# Sequential substitutions in a minibinder against an anti-sigma factor antagonist

The target was an anti-sigma factor antagonist from Actinomycetota.

Target sequence: MGDGQGPAVLELEGEYDLDTVPEIDRFLRRTLGPLYHQDHLVIDLAGTTFVDSSFIAFLVRLASTLRARKRELLLVRPRGQVRKVFGIVGLANVVPVFETVEAARDSLTGGAVPVIPPAFAPAM

Starting binder sequence: SKKAEEKYRALETEIKDFIEIMERVAEKLKKQGKKDDEKKAKDLAKELKDILEILKDDFDEAKKKFKKALEKLKVFYNKLIAQ

No binding was measured here: the complexes were modelled by computation, and each design was judged by how favorable its modelled interface appeared.

## 1. F66Y

The substitution F66Y, made in the starting design, which served as the first reference, was computed to be unfavorable. Binder Phe66 lies on helix 3, where it had packed against target Met124, close to the end of the target chain. With Tyr66 the model no longer gave a dependable placement, so any new contacts cannot be described. Tyrosine keeps the aromatic ring but adds a polar hydroxyl, which may have suited the greasy methionine side chain less well. The reference was unchanged.

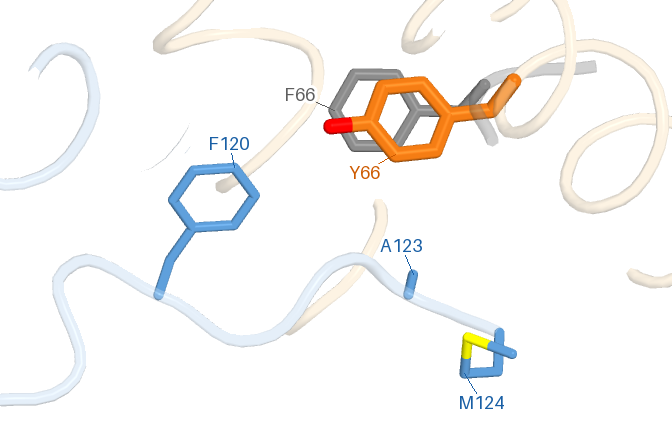
Close-up of F66Y near target Phe120, Ala123 and Met124, with the old side chain in gray, the new one in orange and the target's residues in blue. These views use one predicted model apiece and draw its polar contacts as dashes; the text counts only contacts that most of the models share.

## 2. K63D and I81Q

K63D and I81Q were introduced together on helix 3, and predicted affinity decreased strongly. In the reference, binder Lys63 packed on target Met124, while binder Ile81 sat among target Ser53, Ile56, Ala57 and Val89. The modelled position of the new design was too uncertain to show what replaced these contacts. Glutamine is polar where isoleucine had met a largely nonpolar patch, a plausible source of loss, but K63D also reversed a charge and the two effects cannot be separated. The reference stayed as it was.

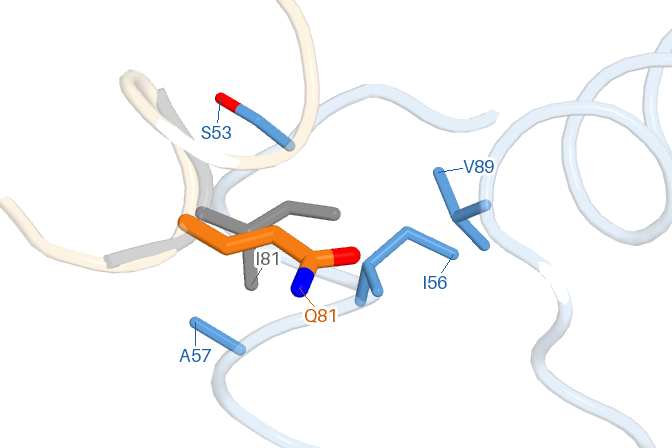
Close-up of I81Q with target Ser53, Ile56, Ala57 and Val89.

## 3. L11I, E20Q, R24F and K63R

This design combined L11I, E20Q and R24F on helix 1 with K63R on helix 3. The set was computed to be strongly unfavorable, and the reference was retained. Binder Arg24 had formed a salt bridge with target Glu15 and packed on target Phe50; binder Glu20 had hydrogen-bonded to target Gln81. Binder Leu11 made only slight contact with target Met124, on which Lys63 packed. No trustworthy arrangement was predicted for the new side chains. Phenylalanine carries no charge and cannot form the salt bridge to Glu15, which may have contributed, although four simultaneous changes leave the cause open.

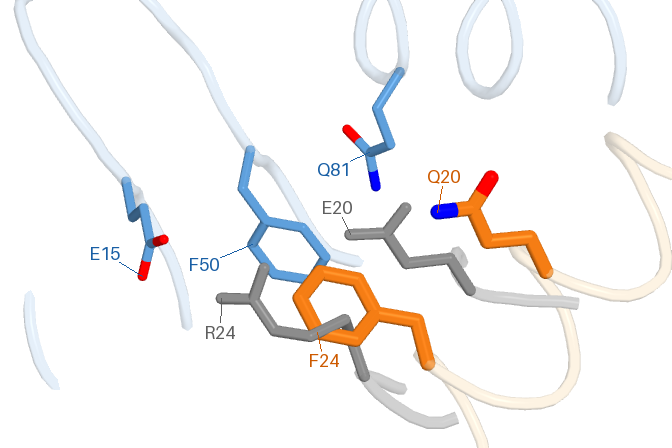
Close-up of R24F and E20Q with target Glu15, Phe50 and Gln81.

## 4. F18Q, K67Y, N78F and L80Y

With F18Q on helix 1 and K67Y, N78F and L80Y on helix 3, predicted affinity fell by a large margin. Binder Phe18 had packed on target Lys84 and Ile88, and binder Lys67 on target Met124. Binder Asn78 and Leu80 were at the margin of the interface, lightly touching target Val89 and Ser53, respectively. The modelled complex was too ill-defined to assign new contacts. Replacing an aromatic ring with a polar amide at position 18 probably weakened the nonpolar contact with Ile88, but three larger side chains arrived at the same time and could also have been responsible. The reference did not change.

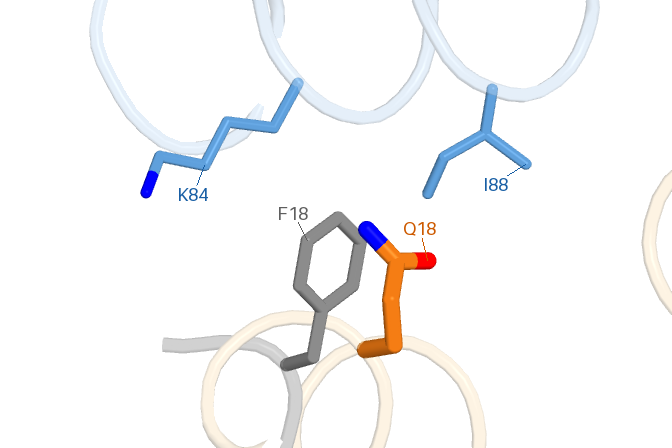
Close-up of F18Q with target Lys84 and Ile88.

## 5. I21Q

I21Q, a single substitution on helix 1, left predicted affinity essentially unchanged, and the reference was kept. Binder Ile21 had packed on target Gln81 and Val85. Gln21 retained both contacts, added packing on target Phe50 and formed a hydrogen bond to the backbone of target Val51. Elsewhere, binder Glu14 lost its salt bridge with target Lys84, binder Asp17 lost its packing on that lysine, and binder Glu20 lost its hydrogen bond to target Gln81. The new polar contact may have been offset by these losses.

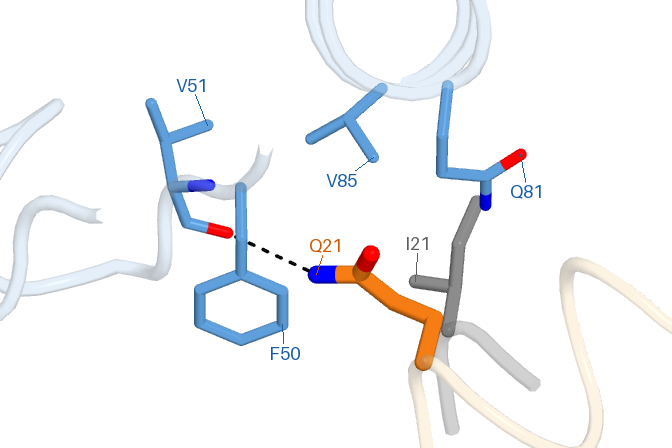
Close-up of I21Q with target Phe50, Val51, Gln81 and Val85.

## 6. Y77H

The substitution Y77H was computed to be strongly unfavorable. Binder Tyr77, on helix 3, had been in the thick of the interface: it hydrogen-bonded to the backbone of target Val51 and Ser53 and packed on target Asp52, Ser53, Ile56, Val85 and Val89. For His77, the prediction did not settle on a reliable binding arrangement. Histidine is also aromatic, but it is smaller and more polar, so it probably covered the valines and isoleucine less well. As the only change in this design, Y77H accounts for the loss. The reference was not replaced.

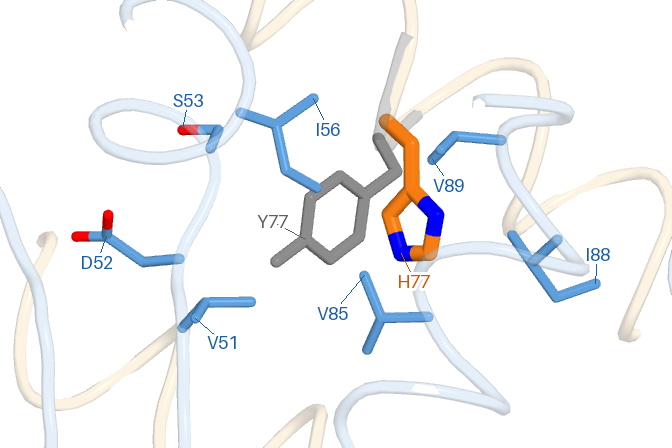
Close-up of Y77H, with the variant laid onto the reference's pose, near target Val51, Asp52, Ser53, Ile56, Val85, Ile88 and Val89.

## 7. E14I

E14I replaced an acidic residue on helix 1, and predicted affinity decreased strongly. Binder Glu14 had formed a salt bridge with target Lys84. Ile14 has no charge with which to do so, and the design's modelled placement was not dependable enough to reveal any compensating contact. Loss of the charge pairing is the likeliest reason, since nothing else was altered. The reference remained in place.

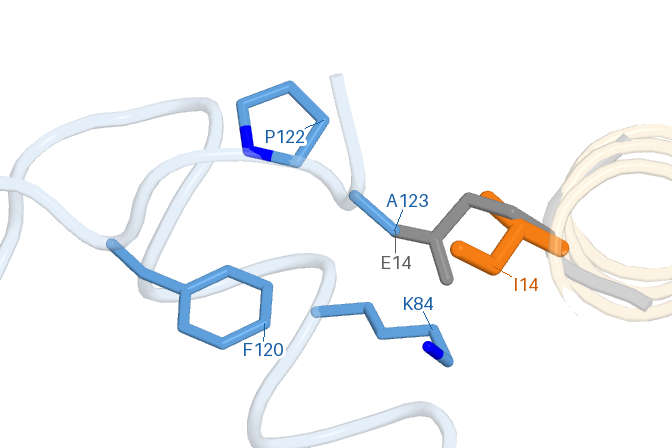
Close-up of E14I, with the variant laid onto the reference's pose, near target Lys84, Phe120, Pro122 and Ala123.

## 8. F18L, V25R, F66L and Y77T

F18L and V25R on helix 1 were joined by F66L and Y77T on helix 3. Together they were computed to be strongly unfavorable, so the reference stood. Binder Phe18 had packed on target Lys84 and Ile88, Phe66 on target Met124, and Val25 had only grazed target Phe50. Binder Tyr77 had supplied its hydrogen bonds to the backbone of target Val51 and Ser53 and its broad packing around them. The new contacts could not be read with confidence. Threonine lacks the aromatic ring of Tyr77, which may explain part of the loss; the share due to each substitution is unknown.

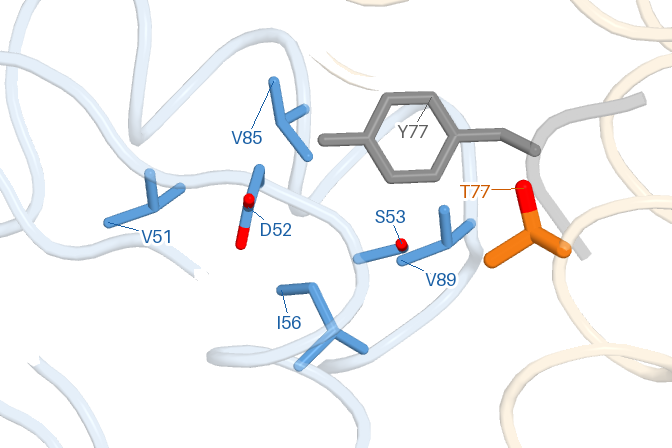
Close-up of Y77T with target Val51, Asp52, Ser53, Ile56, Val85 and Val89.

## 9. I21T and L80D

For I21T on helix 1 combined with L80D on helix 3, predicted affinity decreased by a large margin. Binder Ile21 had packed on target Gln81 and Val85, and binder Leu80 had lightly touched target Ser53. The model offered no clear replacement for either contact. Threonine is smaller than isoleucine and could have filled less of the space beside Val85, while L80D brought a charge to a formerly nonpolar position. Either or both may have mattered. The reference was carried on unchanged.

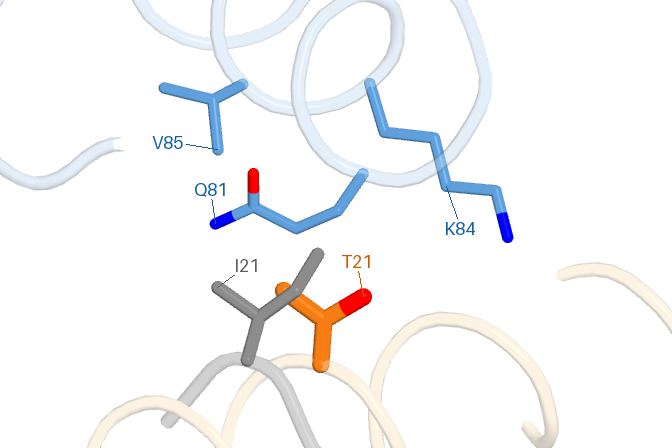
Close-up of I21T with target Gln81, Lys84 and Val85.

## 10. F18W and Q32Y

F18W and Q32Y, both on helix 1, were computed to be favorable as a pair, and this design became the new reference. Binder Trp18 kept the packing of Phe18 on target Lys84 and Ile88. Binder Gln32 had packed on target Leu18; Tyr32 did the same and added a hydrogen bond to that residue's backbone. Binder Lys31 also gained a salt bridge with target Asp19. Against this, Glu20 lost its hydrogen bond to target Gln81, Ile21 its packing on target Val85, and Phe66 its packing on target Met124. The added polar contacts around the target loop may have outweighed those losses, but the separate contributions of the two substitutions were not tested.

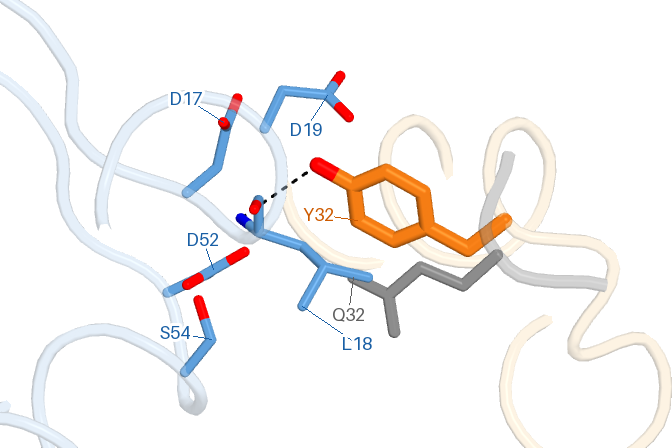
Close-up of Q32Y with target Asp17, Leu18, Asp19, Asp52 and Ser54.

## 11. E14D

E14D increased predicted affinity and was carried forward into the reference. Binder Asp14 has a shorter side chain than Glu14 but the same negative charge, and it preserved the salt bridge with target Lys84. Elsewhere, binder Trp18 gained packing on target Val85, and binder Tyr77 gained a hydrogen bond to the backbone of target Val51. These additions may account for the improvement, since the contact at position 14 itself was of the same kind as before.

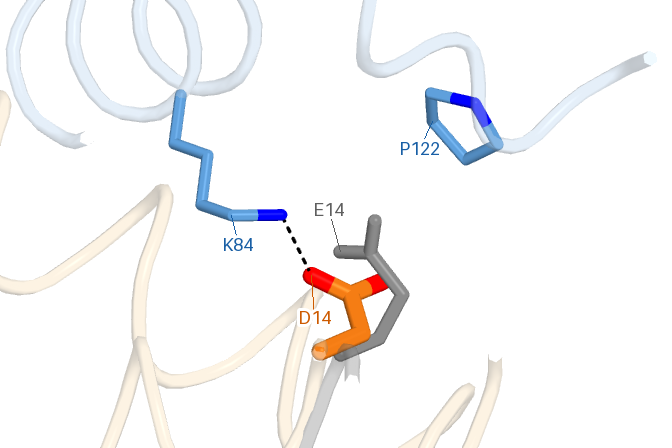
Close-up of E14D with target Lys84 and Pro122.

## 12. L70Q, E71Q, L73E and K74Y

Four neighboring positions on helix 3 changed in this design: L70Q, E71Q, L73E and K74Y. The combination was computed to be strongly unfavorable, and the reference was left intact. Binder Leu70 and Lys74 had both packed on target Ile88, which Leu73 only lightly touched; Glu71 had no steady contact with the target. The altered helix was not placed reliably against the target. Putting polar or charged groups at positions 70 and 73, near a nonpolar isoleucine, probably did not help, though the design cannot show which substitution was most harmful.

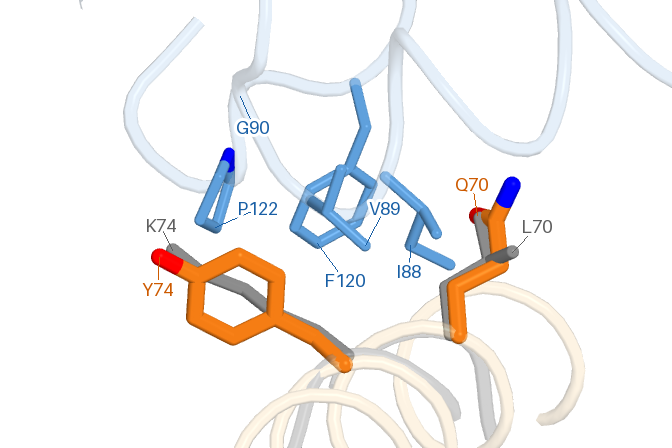
Close-up of K74Y and L70Q, with the variant laid onto the reference's pose, near target Ile88, Val89, Gly90, Phe120 and Pro122.

## 13. D58N and L73I

D58N, in a binder loop, and L73I, on helix 3, together increased predicted affinity, and the design was adopted as the reference. Neither position offers an obvious explanation. Residue 58 had no steady target contact before or after, and Ile73 lost even the slight touch that Leu73 had made on target Ile88. Binder Tyr77 gained a hydrogen bond to the backbone of target Ser53, but Ile21 lost packing on target Lys84 and Tyr32 lost its hydrogen bond to the backbone of target Leu18. The contacts therefore leave the gain unexplained.

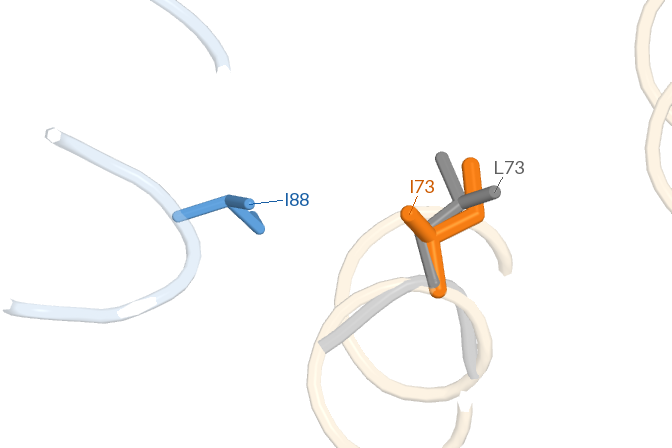
Close-up of L73I with target Ile88.

## 14. L70M

The lone substitution L70M was computed to be unfavorable, and the reference held. Binder Met70, on helix 3, still packed on target Ile88, as Leu70 had. Binder Tyr32 even regained its hydrogen bond to the backbone of target Leu18. Both leucine and methionine are nonpolar, and nothing in the listed contacts explains the decrease.

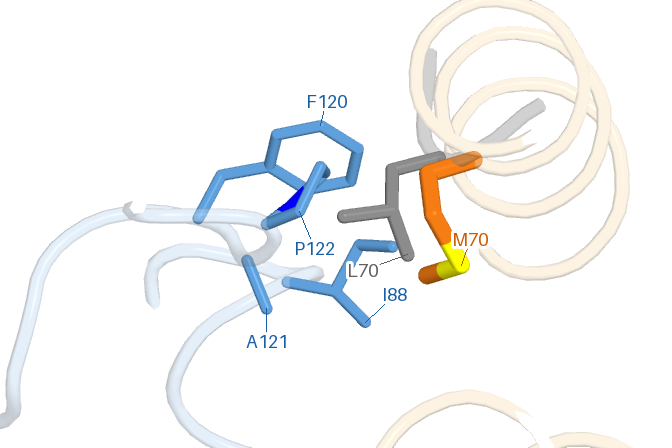
Close-up of L70M with target Ile88, Phe120, Ala121 and Pro122.

## 15. D17E, L70S, Y77A and L80F

D17E on helix 1 was combined with L70S, Y77A and L80F on helix 3, and predicted affinity decreased strongly. In the reference, binder Asp17 both packed on and formed a salt bridge with target Lys84, and Leu70 packed on target Ile88. Binder Tyr77 packed on target Asp52, Ser53, Val85 and Val89 and hydrogen-bonded to the Ser53 backbone, while Leu80 lightly touched Ser53. Contacts in the new design could not be assigned with confidence. Alanine is far smaller than tyrosine and has no hydroxyl, so Y77A is a likely contributor, but not an isolated one. The reference was maintained.

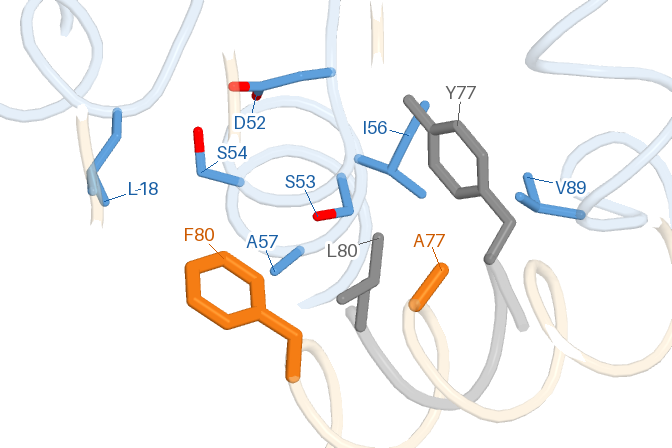
Close-up of Y77A and L80F with target Leu18, Asp52, Ser53, Ser54, Ile56, Ala57 and Val89.

## 16. D17N and Y77K

D17N and Y77K, on helices 1 and 3, were computed to be strongly unfavorable together. The first removed the negative charge that had paired with target Lys84. The second replaced the ring that had packed on target Asp52, Ser53, Val85 and Val89 with a flexible, positively charged chain. The model did not resolve where the new side chains would rest. Loss of the charge pairing and of aromatic packing may both have contributed. The reference was preserved.

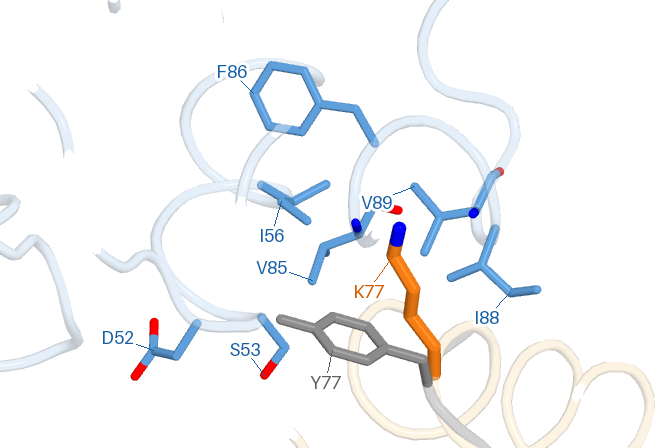
Close-up of Y77K, with the variant laid onto the reference's pose, near target Asp52, Ser53, Ile56, Val85, Phe86, Ile88 and Val89.

## 17. D14E, D17E, E20K and F66L

This design carried D14E, D17E and E20K on helix 1 and F66L on helix 3. Predicted affinity decreased by a large margin, and the reference was not updated. Both new glutamates retained salt bridges with target Lys84, and Glu17 still packed on it. Lys20, however, lacked the hydrogen bond that Glu20 had made to target Gln81. Residue 66 had no steady contact in either form. Binder Trp18 and Ile21 lost packing on target Val85, and Tyr77 lost its hydrogen bond to the backbone of target Ser53, while Ile21 gained packing on Lys84. The reduced contact with Val85 may have contributed, but the preserved salt bridges make the size of the drop hard to explain.

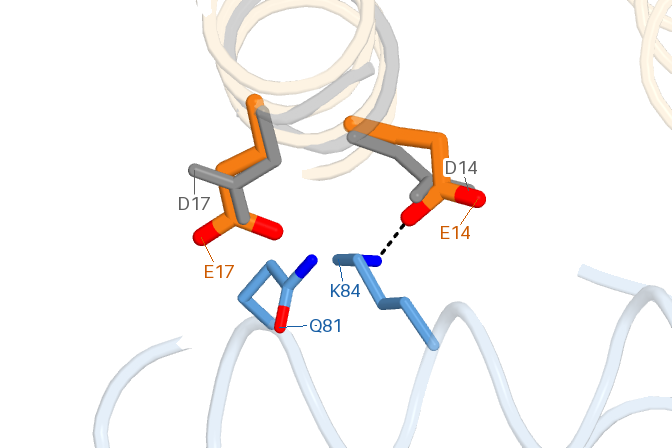
Close-up of D17E and D14E with target Gln81 and Lys84.

## 18. R24K and Y77L

R24K on helix 1 and Y77L on helix 3 were computed to be unfavorable in combination, and the reference was kept. Binder Lys24 preserved both the salt bridge with target Glu15 and the packing on target Phe50. Leu77, by contrast, packed only on target Val89, losing the contacts of Tyr77 with target Asp52, Ser53 and Val85 and its hydrogen bond to the Ser53 backbone. Binder Asn78 gained packing on Val89. Leucine is nonpolar but has neither ring nor hydroxyl, so the loss may have come mainly from position 77, although R24K was not tested alone.

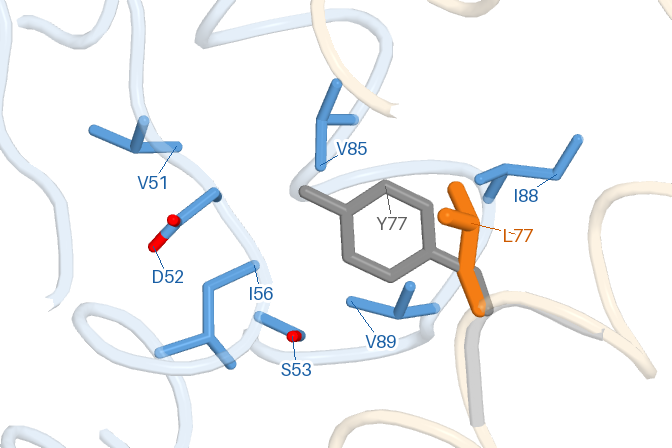
Close-up of Y77L with target Val51, Asp52, Ser53, Ile56, Val85, Ile88 and Val89.

## 19. E6A, E20A, V25N and N78L

E6A, E20A and V25N on helix 1, with N78L on helix 3, increased predicted affinity as a set, and the design replaced the reference. Residue 6 had no steady target contact in either form. Ala20 gave up the hydrogen bond of Glu20 to target Gln81, Asn25 lightly touched target Phe50 and Asp52, and Leu78 stayed at the edge of target Val89. Binder Ile21 gained packing on target Lys84, Lys28 a salt bridge with target Glu15, and Tyr32 its hydrogen bond to the backbone of target Leu18. Binder Tyr77 lost its packing on target Asp52 and Ser53 and its hydrogen bond to the Ser53 backbone. Removing the negative charge of Glu20 may have eased Lys28's pairing with Glu15, but the gain cannot be credited to any one substitution.

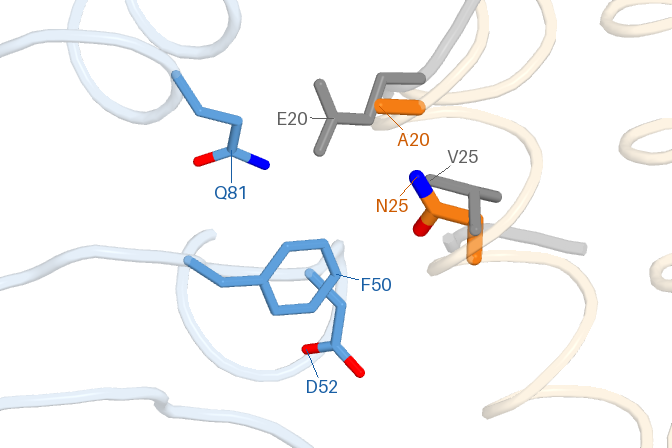
Close-up of E20A and V25N with target Phe50, Asp52 and Gln81.

## Overall best design

The design with E6A, E20A, V25N and N78L was the best overall. It also carried F18W, Q32Y, E14D, D58N and L73I, and its predicted affinity was far higher than that of the starting design.

Final binder sequence: SKKAEAKYRALETDIKDWIAIMERNAEKLKKYGKKDDEKKAKDLAKELKDILEILKDNFDEAKKKFKKALEKIKVFYLKLIAQ

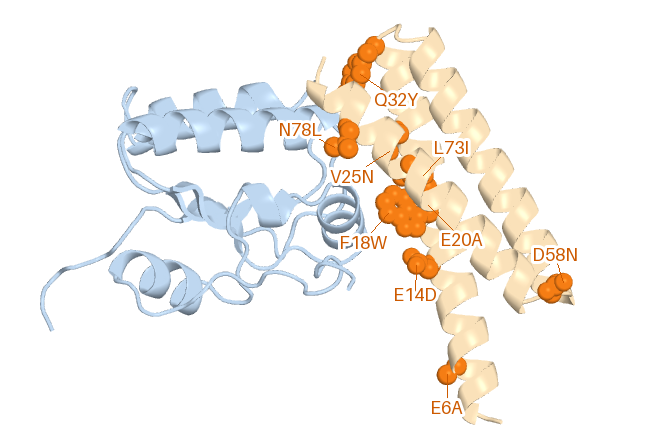
The whole final complex, with the target in pale blue, the binder in pale orange and the side chains that differ from the start shown as orange spheres.

## What this target wants from a binder

The predictions favor acidic side chains at binder positions 14 and 17, facing target Lys84. Isoleucine at 14 was strongly unfavorable on its own, while aspartate there improved on glutamate. At 17, asparagine and glutamate appeared only in unfavorable combinations, so aspartate is the safer choice rather than a proven requirement.

Basic residues suit the acidic target loop: in the final model, binder Arg24 paired with target Glu15, Lys28 with target Glu15 and Asp17, and Lys31 with target Asp19. Tyrosine at 32 belongs beside them, where it reached target Leu18 and Asp17, though its benefit was seen only together with F18W.

Against target Val85, Ile88 and Val89, the predictions favor a large aromatic at 18, leucine at 70 and tyrosine at 77. Histidine at 77 was strongly unfavorable alone, and threonine, alanine, lysine and leucine all appeared in designs that lost predicted affinity. Even the conservative change to methionine at 70 was unfavorable. Position 21 was more tolerant: glutamine was neutral, whereas threonine was tested only alongside L80D. Nonpolar residues are also the better-supported choice at 80 and 81, near target Ser53, Ile56 and Ala57, although bulky aromatics at 80 appeared only in unfavorable sets.

The hydrogen bond from position 20 to target Gln81 seems dispensable, as the best design lacked it. Contact with target Met124 also seems nonessential, since the design that lost Phe66's packing there still improved. What the predictions most clearly advise against is removing the charge at 14 or replacing the tyrosine at 77.